The target was the host attachment protein from Oceanibaculum, or possibly one domain of it. Its site centred on an exposed β-strand edge, bordered by helices, loops and the N-terminus.

Target sequence: MSKTMWFIVADGAQARIFANEAEKGGLALVTQLRNDKARLPGAKLGRDKPTRVQESANPGRSANEPHVDPKSKEKQRFAHQLGSHIEEAAKKDKFASFVLVAPARAAREIRAALGNASRDRLLGIVNKDLSWVGDADMATHVQGFGRRLQRPRIFARLFPGQPVPK

Starting binder, a 122-residue nanobody: QVQLQESGGGLVQPGGSLRLSCAASGFTLEFSYMSWVRQAPGEGREWVSDISPFNGRTYYADSVKGRFTIARDNVKNTLYLLMDSLKSDDTAVYYCARLILFFERPQEVTYWGQGTQVTVSS

Structure prediction before any mutation:
Amino acid sequence: MSKTMWFIVADGAQARIFANEAEKGGLALVTQLRNDKARLPGAKLGRDKPTRVQESANPGRSANEPHVDPKSKEKQRFAHQLGSHIEEAAKKDKFASFVLVAPARAAREIRAALGNASRDRLLGIVNKDLSWVGDADMATHVQGFGRRLQRPRIFARLFPGQPVPK
Amino acid sequence: QVQLQESGGGLVQPGGSLRLSCAASGFTLEFSYMSWVRQAPGEGREWVSDISPFNGRTYYADSVKGRFTIARDNVKNTLYLLMDSLKSDDTAVYYCARLILFFERPQEVTYWGQGTQVTVSS
Repeated sequence: MSKTMWFIVADGAQARIFANEAEKGGLALVTQLRNDKARLPGAKLGRDKPTRVQESANPGRSANEPHVDPKSKEKQRFAHQLGSHIEEAAKKDKFASFVLVAPARAAREIRAALGNASRDRLLGIVNKDLSWVGDADMATHVQGFGRRLQRPRIFARLFPGQPVPK
Repeated sequence: QVQLQESGGGLVQPGGSLRLSCAASGFTLEFSYMSWVRQAPGEGREWVSDISPFNGRTYYADSVKGRFTIARDNVKNTLYLLMDSLKSDDTAVYYCARLILFFERPQEVTYWGQGTQVTVSS
């Protein structure tokens, strides 16, 4: 059984996976993923072909048809790509648990894309954008998360000594 | 598949001792945030103790501090609660729990055990 804890630092277009070297407080980069299309301005993504020579305004433009701009679609695709990568690593027992560090929207999309093996290994979420932090400096930015997660004072408020209604 | 199985509860006299166990499978307990939570009859659930995966530090509710000890065996993947100097107020069902922590909001319990009954009575 793996003893490795991962920190997955991501946004909507890239992710870096770090393994925690607990004794040294350092992190080792394990994997890096990117989708450059998710970084492009949306105008470039939408210009591949002129399509409508002729479409009339259509009655059947169904309310069921989703309206996703090309940039958001590429970010959703990246979240799925990352989720699949994490799931494969979890099934191969490459890590025991992970902390997801990402902006709130990206974190929500990535969490939704996790499979069961990876979801069962999710330890915590930090809604911060650390994509700008270099690999060598990452440990100093994430070490405080462990301290903040040791005993958040809000635990006592979640379990008051009062009866649960029912 | 994740499972948490508590054991070691029972009937004990005031002043007595018990050791609760929580056998974990499907995840690595050493790298998880784990808690003991208890629920007395007609009461809400009360936090008892935590152990952190980041530094192994332990934390206790004031009502049990000095009497209870949380511990883990990483080889057996098992969590313990060692309870000494038991009082009638300690009568409850005791659960172990695995948590997801959030930096900016309250934690979420992802898995509960089935619970083990502790009864402290003369």

All structures and changes in binding were computed, and none was measured. Numbering runs sequentially along each chain, not by an antibody scheme. Each variant was made from the best design so far, called the baseline, and compared with it. At the start, the binder's CDR3 paired with the backbone of target Leu123 and Ile125, CDR1 lay by the target's N-terminus, and CDR2 gathered around target Gln150.

Phe31Trp enlarged a CDR1 residue that rested against target Lys3, Met5 and Ala96 and hydrogen-bonded through its backbone to target Ser97. Following this edit, the target was predicted to be bound far worse than by the baseline. The variant could not be placed reliably on the target, perhaps because the indole was too large for the space.

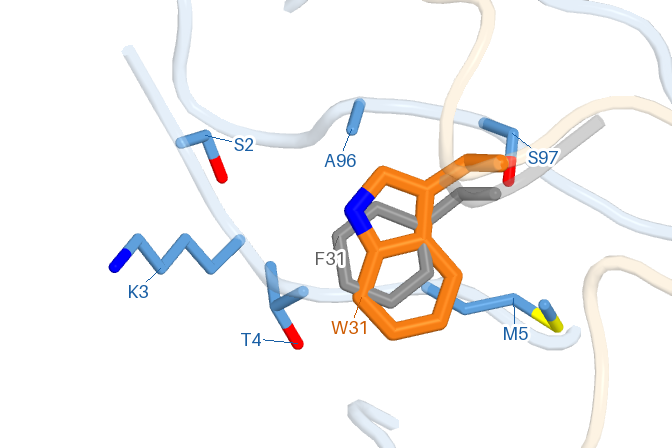
Phe31Trp, with the old side chain in gray, the new one in orange, and target residues including Lys3, Met5, Ala96 and Ser97 in blue. These views use one predicted model apiece and draw its polar contacts as dashes; the discussion ignores those that don't recur across predictions.

Phe31Gly removed the same ring from its seat on target Lys3, Met5 and Ala96. With glycine in place, predicted binding fell. The backbone bond to target Ser97 survived and binder Glu30 now met target Lys3, but this apparently did not replace the lost nonpolar packing.

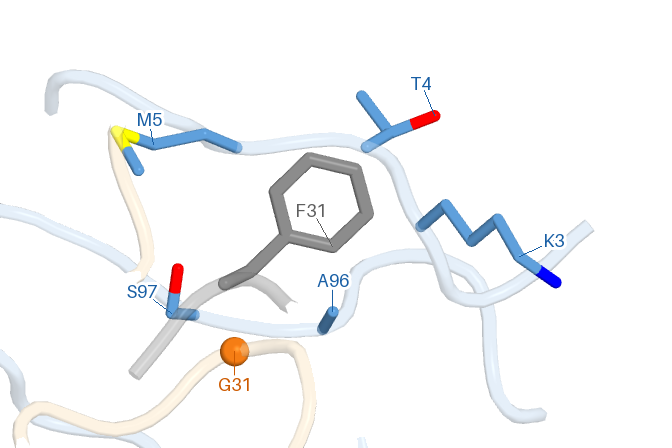
Phe31Gly beside target Lys3, Met5, Ala96 and Ser97.

Thr28Asn changed a CDR1 residue that hydrogen-bonded to the backbone of target Ser2 and touched target Ala96. Next to the baseline, this variant was predicted to bind better, and the edit was carried forward. Asn28 kept the bond and lay against target Met1 instead of Ala96, while binder Phe31 lost contact with target Met5. The amide may have suited the exposed end of the target chain better than a branched threonine.

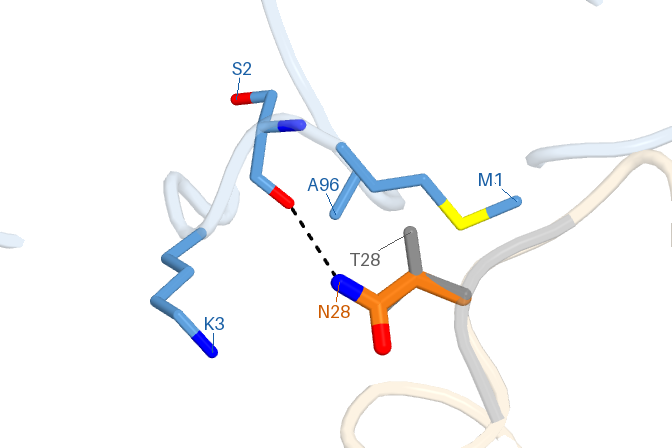
Thr28Asn beside target Met1, Ser2, Lys3 and Ala96.

Gln107Arg put a positive charge at a CDR3 position that sat against target Pro152, Ile154 and Phe155. As long as it was included, the binder was expected to outbind the baseline by a wide margin, so it was kept. Arg107 only grazed target Pro152, Phe159 and Pro160, and binder Ser52 gained a hydrogen bond to target Gln150. These contacts did not explain so large a gain.

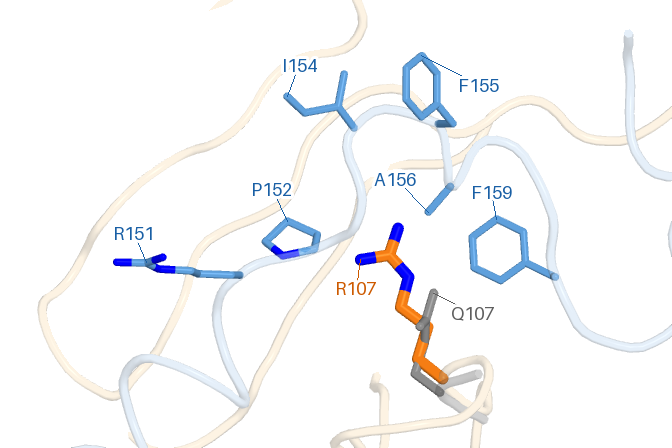
Gln107Arg among target Pro152, Ile154, Phe155 and Phe159.

Glu104Asp shortened an acidic CDR3 side chain that brushed target Arg153. In terms of predicted binding, it left the binder about on par with the baseline, and it was not adopted. Asp104 made the same marginal contact, suggesting that side-chain length mattered little here when the charge was preserved.

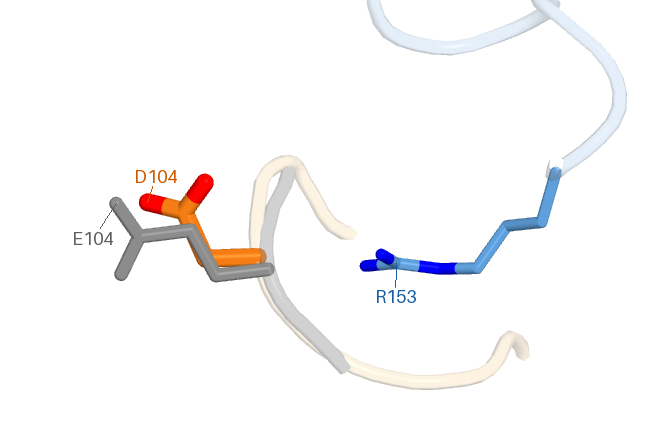
Glu104Asp near target Arg153.

Asn28Lys replaced the CDR1 amide that touched target Met1 and bonded to the backbone of target Ser2. Following the edit, modelled binding was far weaker than the baseline's. Lys28 still reached Met1 but lost the hydrogen bond. Binder Phe103 gained a backbone bond to target Ile125 but left target Leu149, and binder Tyr111 left target Asp120. The missing Ser2 bond probably contributed, and a positive charge near target Lys3 may have added to the cost.

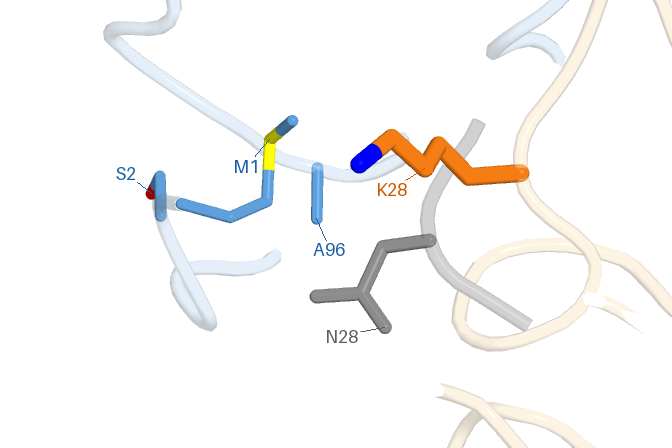
Asn28Lys beside target Met1, Ser2 and Ala96.

Met34Leu and Ser52Asn came together: Met34 in CDR1 had no lasting target contact, while Ser52 in CDR2 touched and hydrogen-bonded to target Gln150. With both in place, computed binding fell sharply. Leu34 stayed out of the interface, and Asn52 exchanged Gln150 for target Leu149 and the backbone of target Gly146. Binder Phe54 also lost Gln150. A disturbed CDR2 fit was a plausible cause, though neither edit was tested alone.

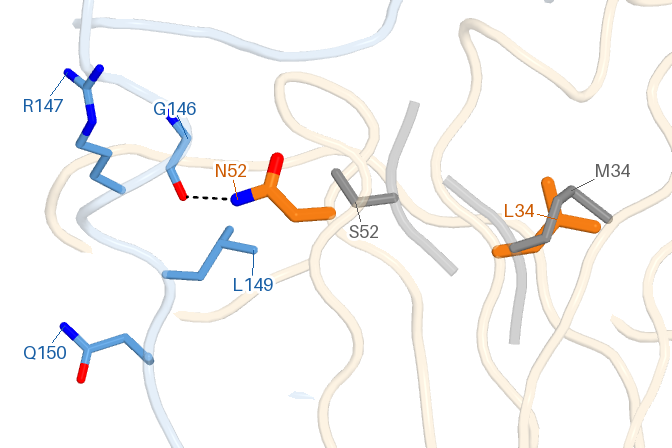
The Ser52Asn and Met34Leu variant, with target Gly146, Leu149 and Gln150.

Phe31Thr with Ser52His altered both the CDR1 ring on target Lys3 and Ala96 and the CDR2 serine on target Gln150. Next to the baseline, the pair was predicted to bind far worse. The binder shifted, leaving Thr31 only skimming target Ala96 and Leu123. His52 bonded to the Gln150 backbone, but binder Phe54 came off target Val99 and Leu123. Lost nonpolar packing in both loops probably mattered, although the edits' shares could not be separated.

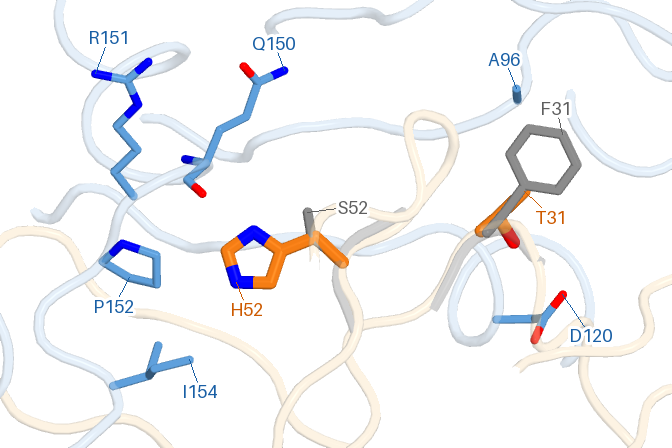
Phe31Thr and Ser52His near target Ala96, Asp120 and Gln150, with the old binder laid onto the new pose.

Arg98Phe changed the CDR3 arginine that hydrogen-bonded to the backbone of target Asp120 and Leu122. As long as it carried this edit, the binder was expected to fall far short of the baseline. No dependable bound arrangement emerged. A phenyl ring cannot donate hydrogen bonds to backbone carbonyls, so the edit likely removed an anchor.

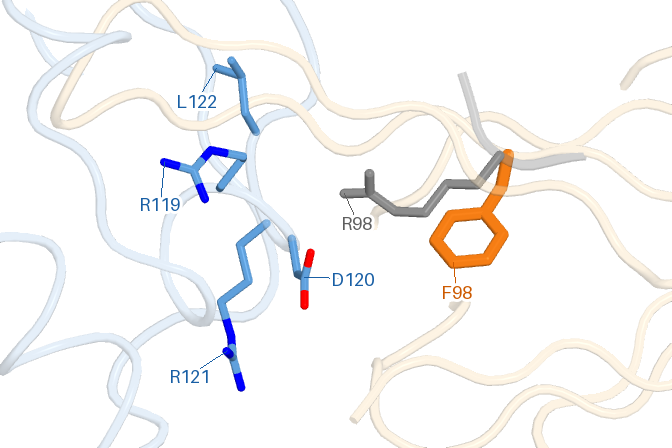
Arg98Phe laid onto the earlier design's pose, beside target Asp120, Arg121 and Leu122.

Tyr33Glu and Asn55His changed two neighbours of target Gln150, which the CDR1 tyrosine pressed against and the CDR2 asparagine scarcely reached. In terms of predicted binding, they made the binder far inferior to the baseline. Glu33 lightly touched target Leu123 and Arg151, and His55 had no stable partner. The binder moved, gaining a salt bridge from its Asp50 to target Arg151 but losing the CDR1 bonds to target Ser2 and Ser97. That trade may explain the pair's result.

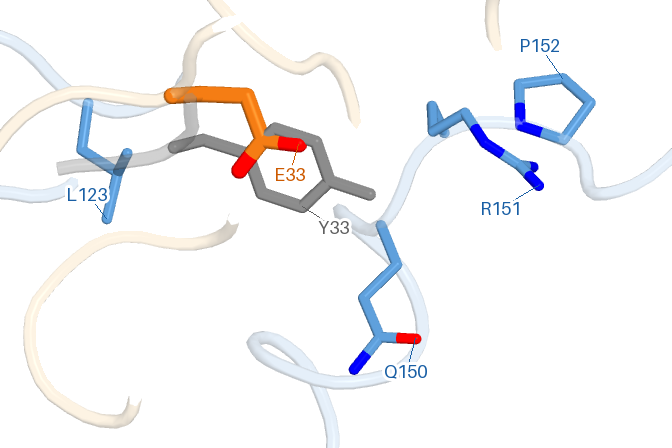
Tyr33Glu among target Leu123, Gln150, Arg151 and Pro152.

Asn28Phe placed a ring where the CDR1 amide met target Met1 and the backbone of target Ser2. Following this edit, the target was predicted to be bound less well than by the baseline. Phe28 lay against target Met1 and Lys3 without the Ser2 bond, and binder Arg98 lost its bond to target Leu122. As with lysine, packing seemed a poor substitute for the polar contact.

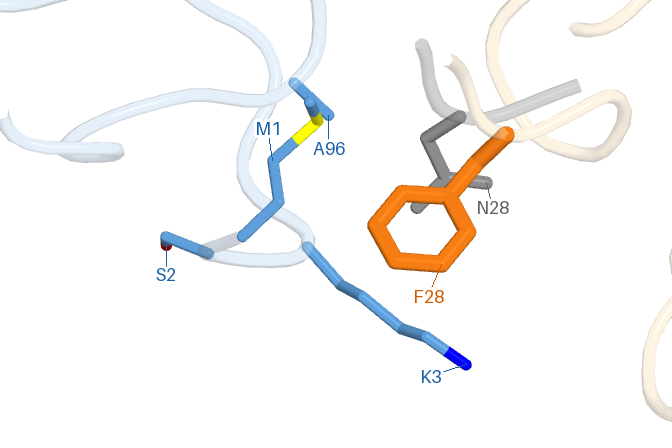
Asn28Phe beside target Met1, Ser2, Lys3 and Ala96.

Pro53Val and Phe102Met replaced a CDR2 residue on target Leu123 and a CDR3 residue on target Ile125. With the two in place, predicted binding dropped steeply. Both kept their partners, Val53 added target Met5, and binder Tyr111 lost target Asp120. The contacts offered little explanation, though losing proline's rigidity or the broad aromatic face could have been costly.

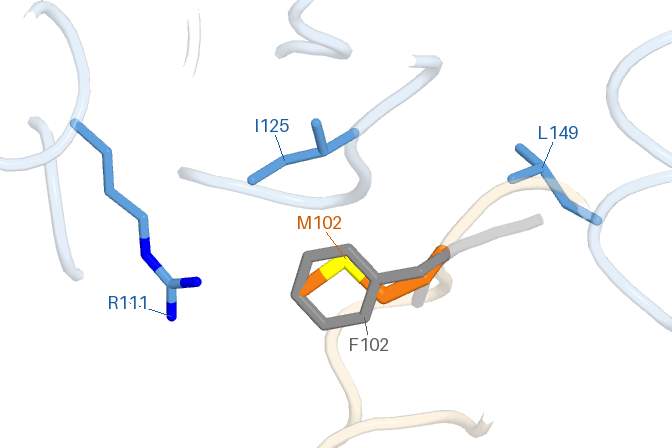
Phe102Met with target Arg111, Ile125 and Leu149.

Phe27Trp and Tyr59Phe changed a CDR1 ring that grazed target Met1 and Asp120 and a CDR2 ring resting on target Gln150 and Pro152. Next to the baseline, this variant bound far worse in the predictions. Trp27 remained peripheral and Phe59 added target Arg151, while binder Ser52 lost its Gln150 bond and binder Phe54 left target Val99. Either the added bulk or the missing hydroxyl might have unsettled the fit.

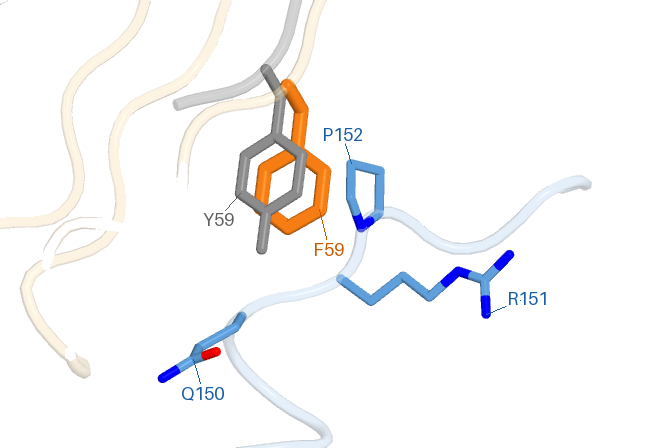
Tyr59Phe beside target Gln150, Arg151 and Pro152.

Tyr59Trp alone enlarged the CDR2 ring on target Gln150 and Pro152. As long as it was present, the binder was expected to underperform the baseline. Trp59 kept those partners and reached target Arg151, but binder Phe54 again left target Val99. Both replacements lacked tyrosine's hydroxyl, which may have helped to seat CDR2.

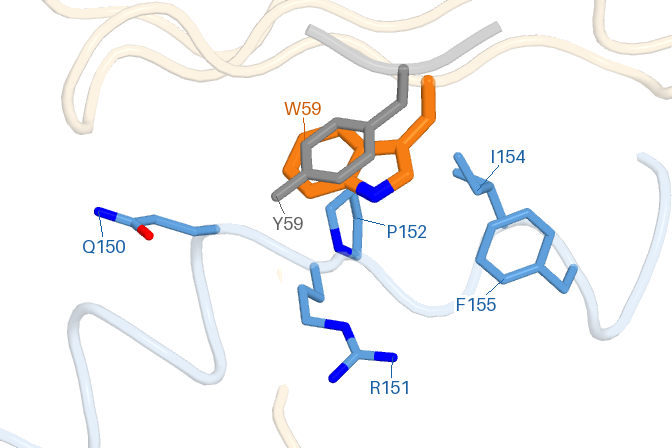
Tyr59Trp among target Gln150, Arg151, Pro152 and Phe155.

Phe31Met put a flexible chain in place of the CDR1 ring on target Lys3 and Ala96. In terms of computed binding, it left the binder roughly level with the baseline, which stayed unchanged. Met31 kept both contacts and the backbone bond to target Ser97, and also reached target Met5. The position seemed to need moderate nonpolar bulk more than aromaticity.

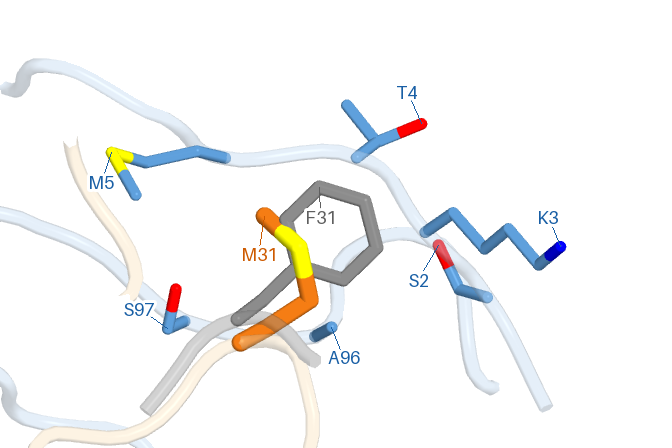
Phe31Met beside target Lys3, Met5, Ala96 and Ser97.

Met34Leu was next paired with Leu99Gly. The CDR1 methionine had no persistent target contact, and the CDR3 leucine only skimmed target Leu122 and Leu123. Following these edits, the target was predicted to be bound better than by the baseline, and both were kept. Their own contacts were unchanged, but binder Ile100 gained target Gly124. Binder Ser52 and Arg98 lost hydrogen bonds to target Gln150 and Leu122 respectively, and binder Phe54 left Gln150. The pair may have let CDR3 settle against the strand, though neither edit could be credited alone.

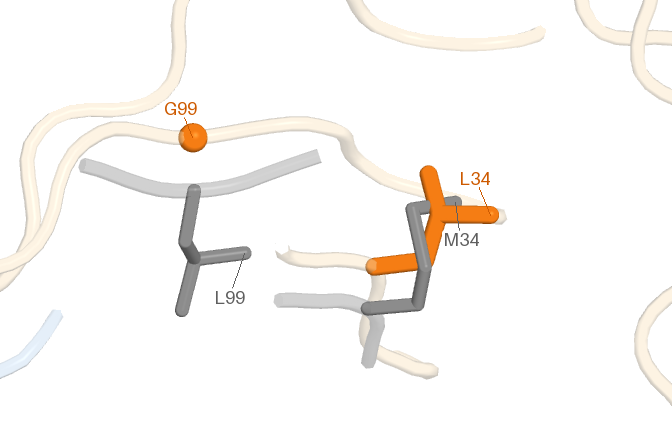
Leu99Gly and Met34Leu, with no target residue near enough to be drawn.

Asp50Ile made a CDR2 residue nonpolar where it had faint contact with target Gln150. With isoleucine in place, predicted binding fell a long way. The modelling found no trustworthy placement for the binder. So faint a contact could not explain this, and the aspartate may instead have supported the surrounding loops.

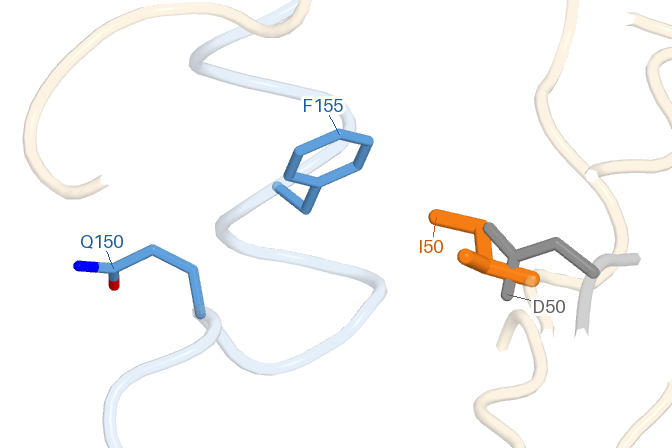
Asp50Ile near target Gln150 and Phe155.

Ser52Glu and Pro53Ile enlarged adjacent CDR2 residues that lay on target Gln150 and Leu123 respectively. Next to the baseline, the variant was predicted to bind much worse. Both contacts persisted, and Ile53 added packing and a backbone hydrogen bond to Gln150, but binder Phe54 lost target Val99, Leu123 and Leu149. The bulkier pair probably displaced that ring from its hydrophobic patch.

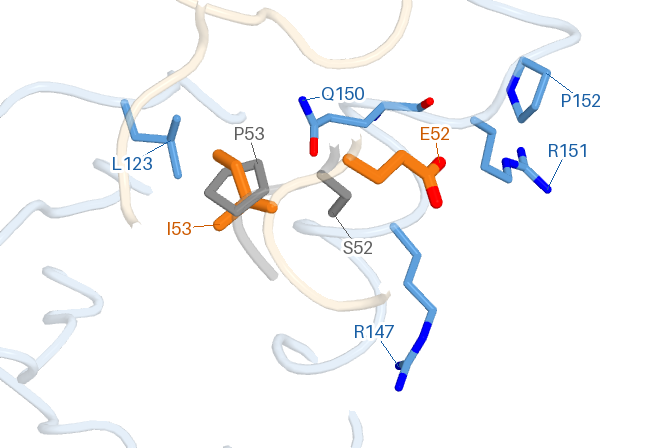
Pro53Ile and Ser52Glu among target Leu123, Arg147, Gln150 and Pro152.

The best design overall carried Thr28Asn, Met34Leu, Leu99Gly and Gln107Arg. It was predicted to bind far better than the start, and its interface was modelled with confidence.

Final sequence: QVQLQESGGGLVQPGGSLRLSCAASGFNLEFSYLSWVRQAPGEGREWVSDISPFNGRTYYADSVKGRFTIARDNVKNTLYLLMDSLKSDDTAVYYCARGILFFERPREVTYWGQGTQVTVSS

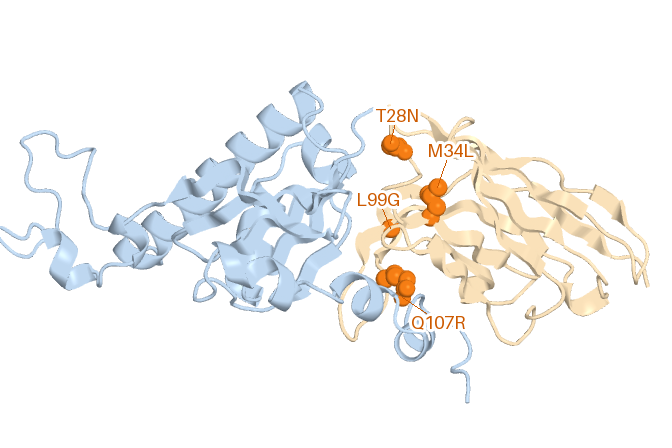
The whole final complex, with the target in pale blue, the binder in pale orange, and side chains that differ from the start as orange spheres.

The predictions favored a binder whose CDR3 ran along the target's strand. In the final model, binder Leu101 paired with the backbone of target Leu123 and Ile125, with nonpolar Ile100, Phe102 and Phe103 packed alongside. Charged binder residues surrounded this core: Arg98 bonded to the backbone of target Asp120, Arg107 bonded to target Gln150 and lay on target Phe155, and Glu104 and Glu108 formed salt bridges with target Arg148 and Arg111 respectively. Single edits supported arginine at binder positions 98 and 107 and allowed either acid at 104, whereas Gly99 and Leu34 were favored only as a pair. Framework Val37, Trp47 and Trp112 covered target Phe159 but were never varied.

In CDR1, the predictions favored a compact hydrogen-bonding residue at 28, preferably asparagine, and phenylalanine or methionine at 31. In CDR2, they favored keeping Asp50 and Tyr59, with Phe54 seated on the patch formed by target Met5, Val99, Leu123 and Leu149. Binder Tyr33, Ser52 and Pro53 also looked best left alone, though that evidence came only from paired edits. The choices to avoid in the binder were lysine or phenylalanine at 28, tryptophan or glycine at 31, a nonpolar replacement for Asp50 or Arg98, and CDR2 changes that added contacts at the expense of Phe54's hydrophobic packing.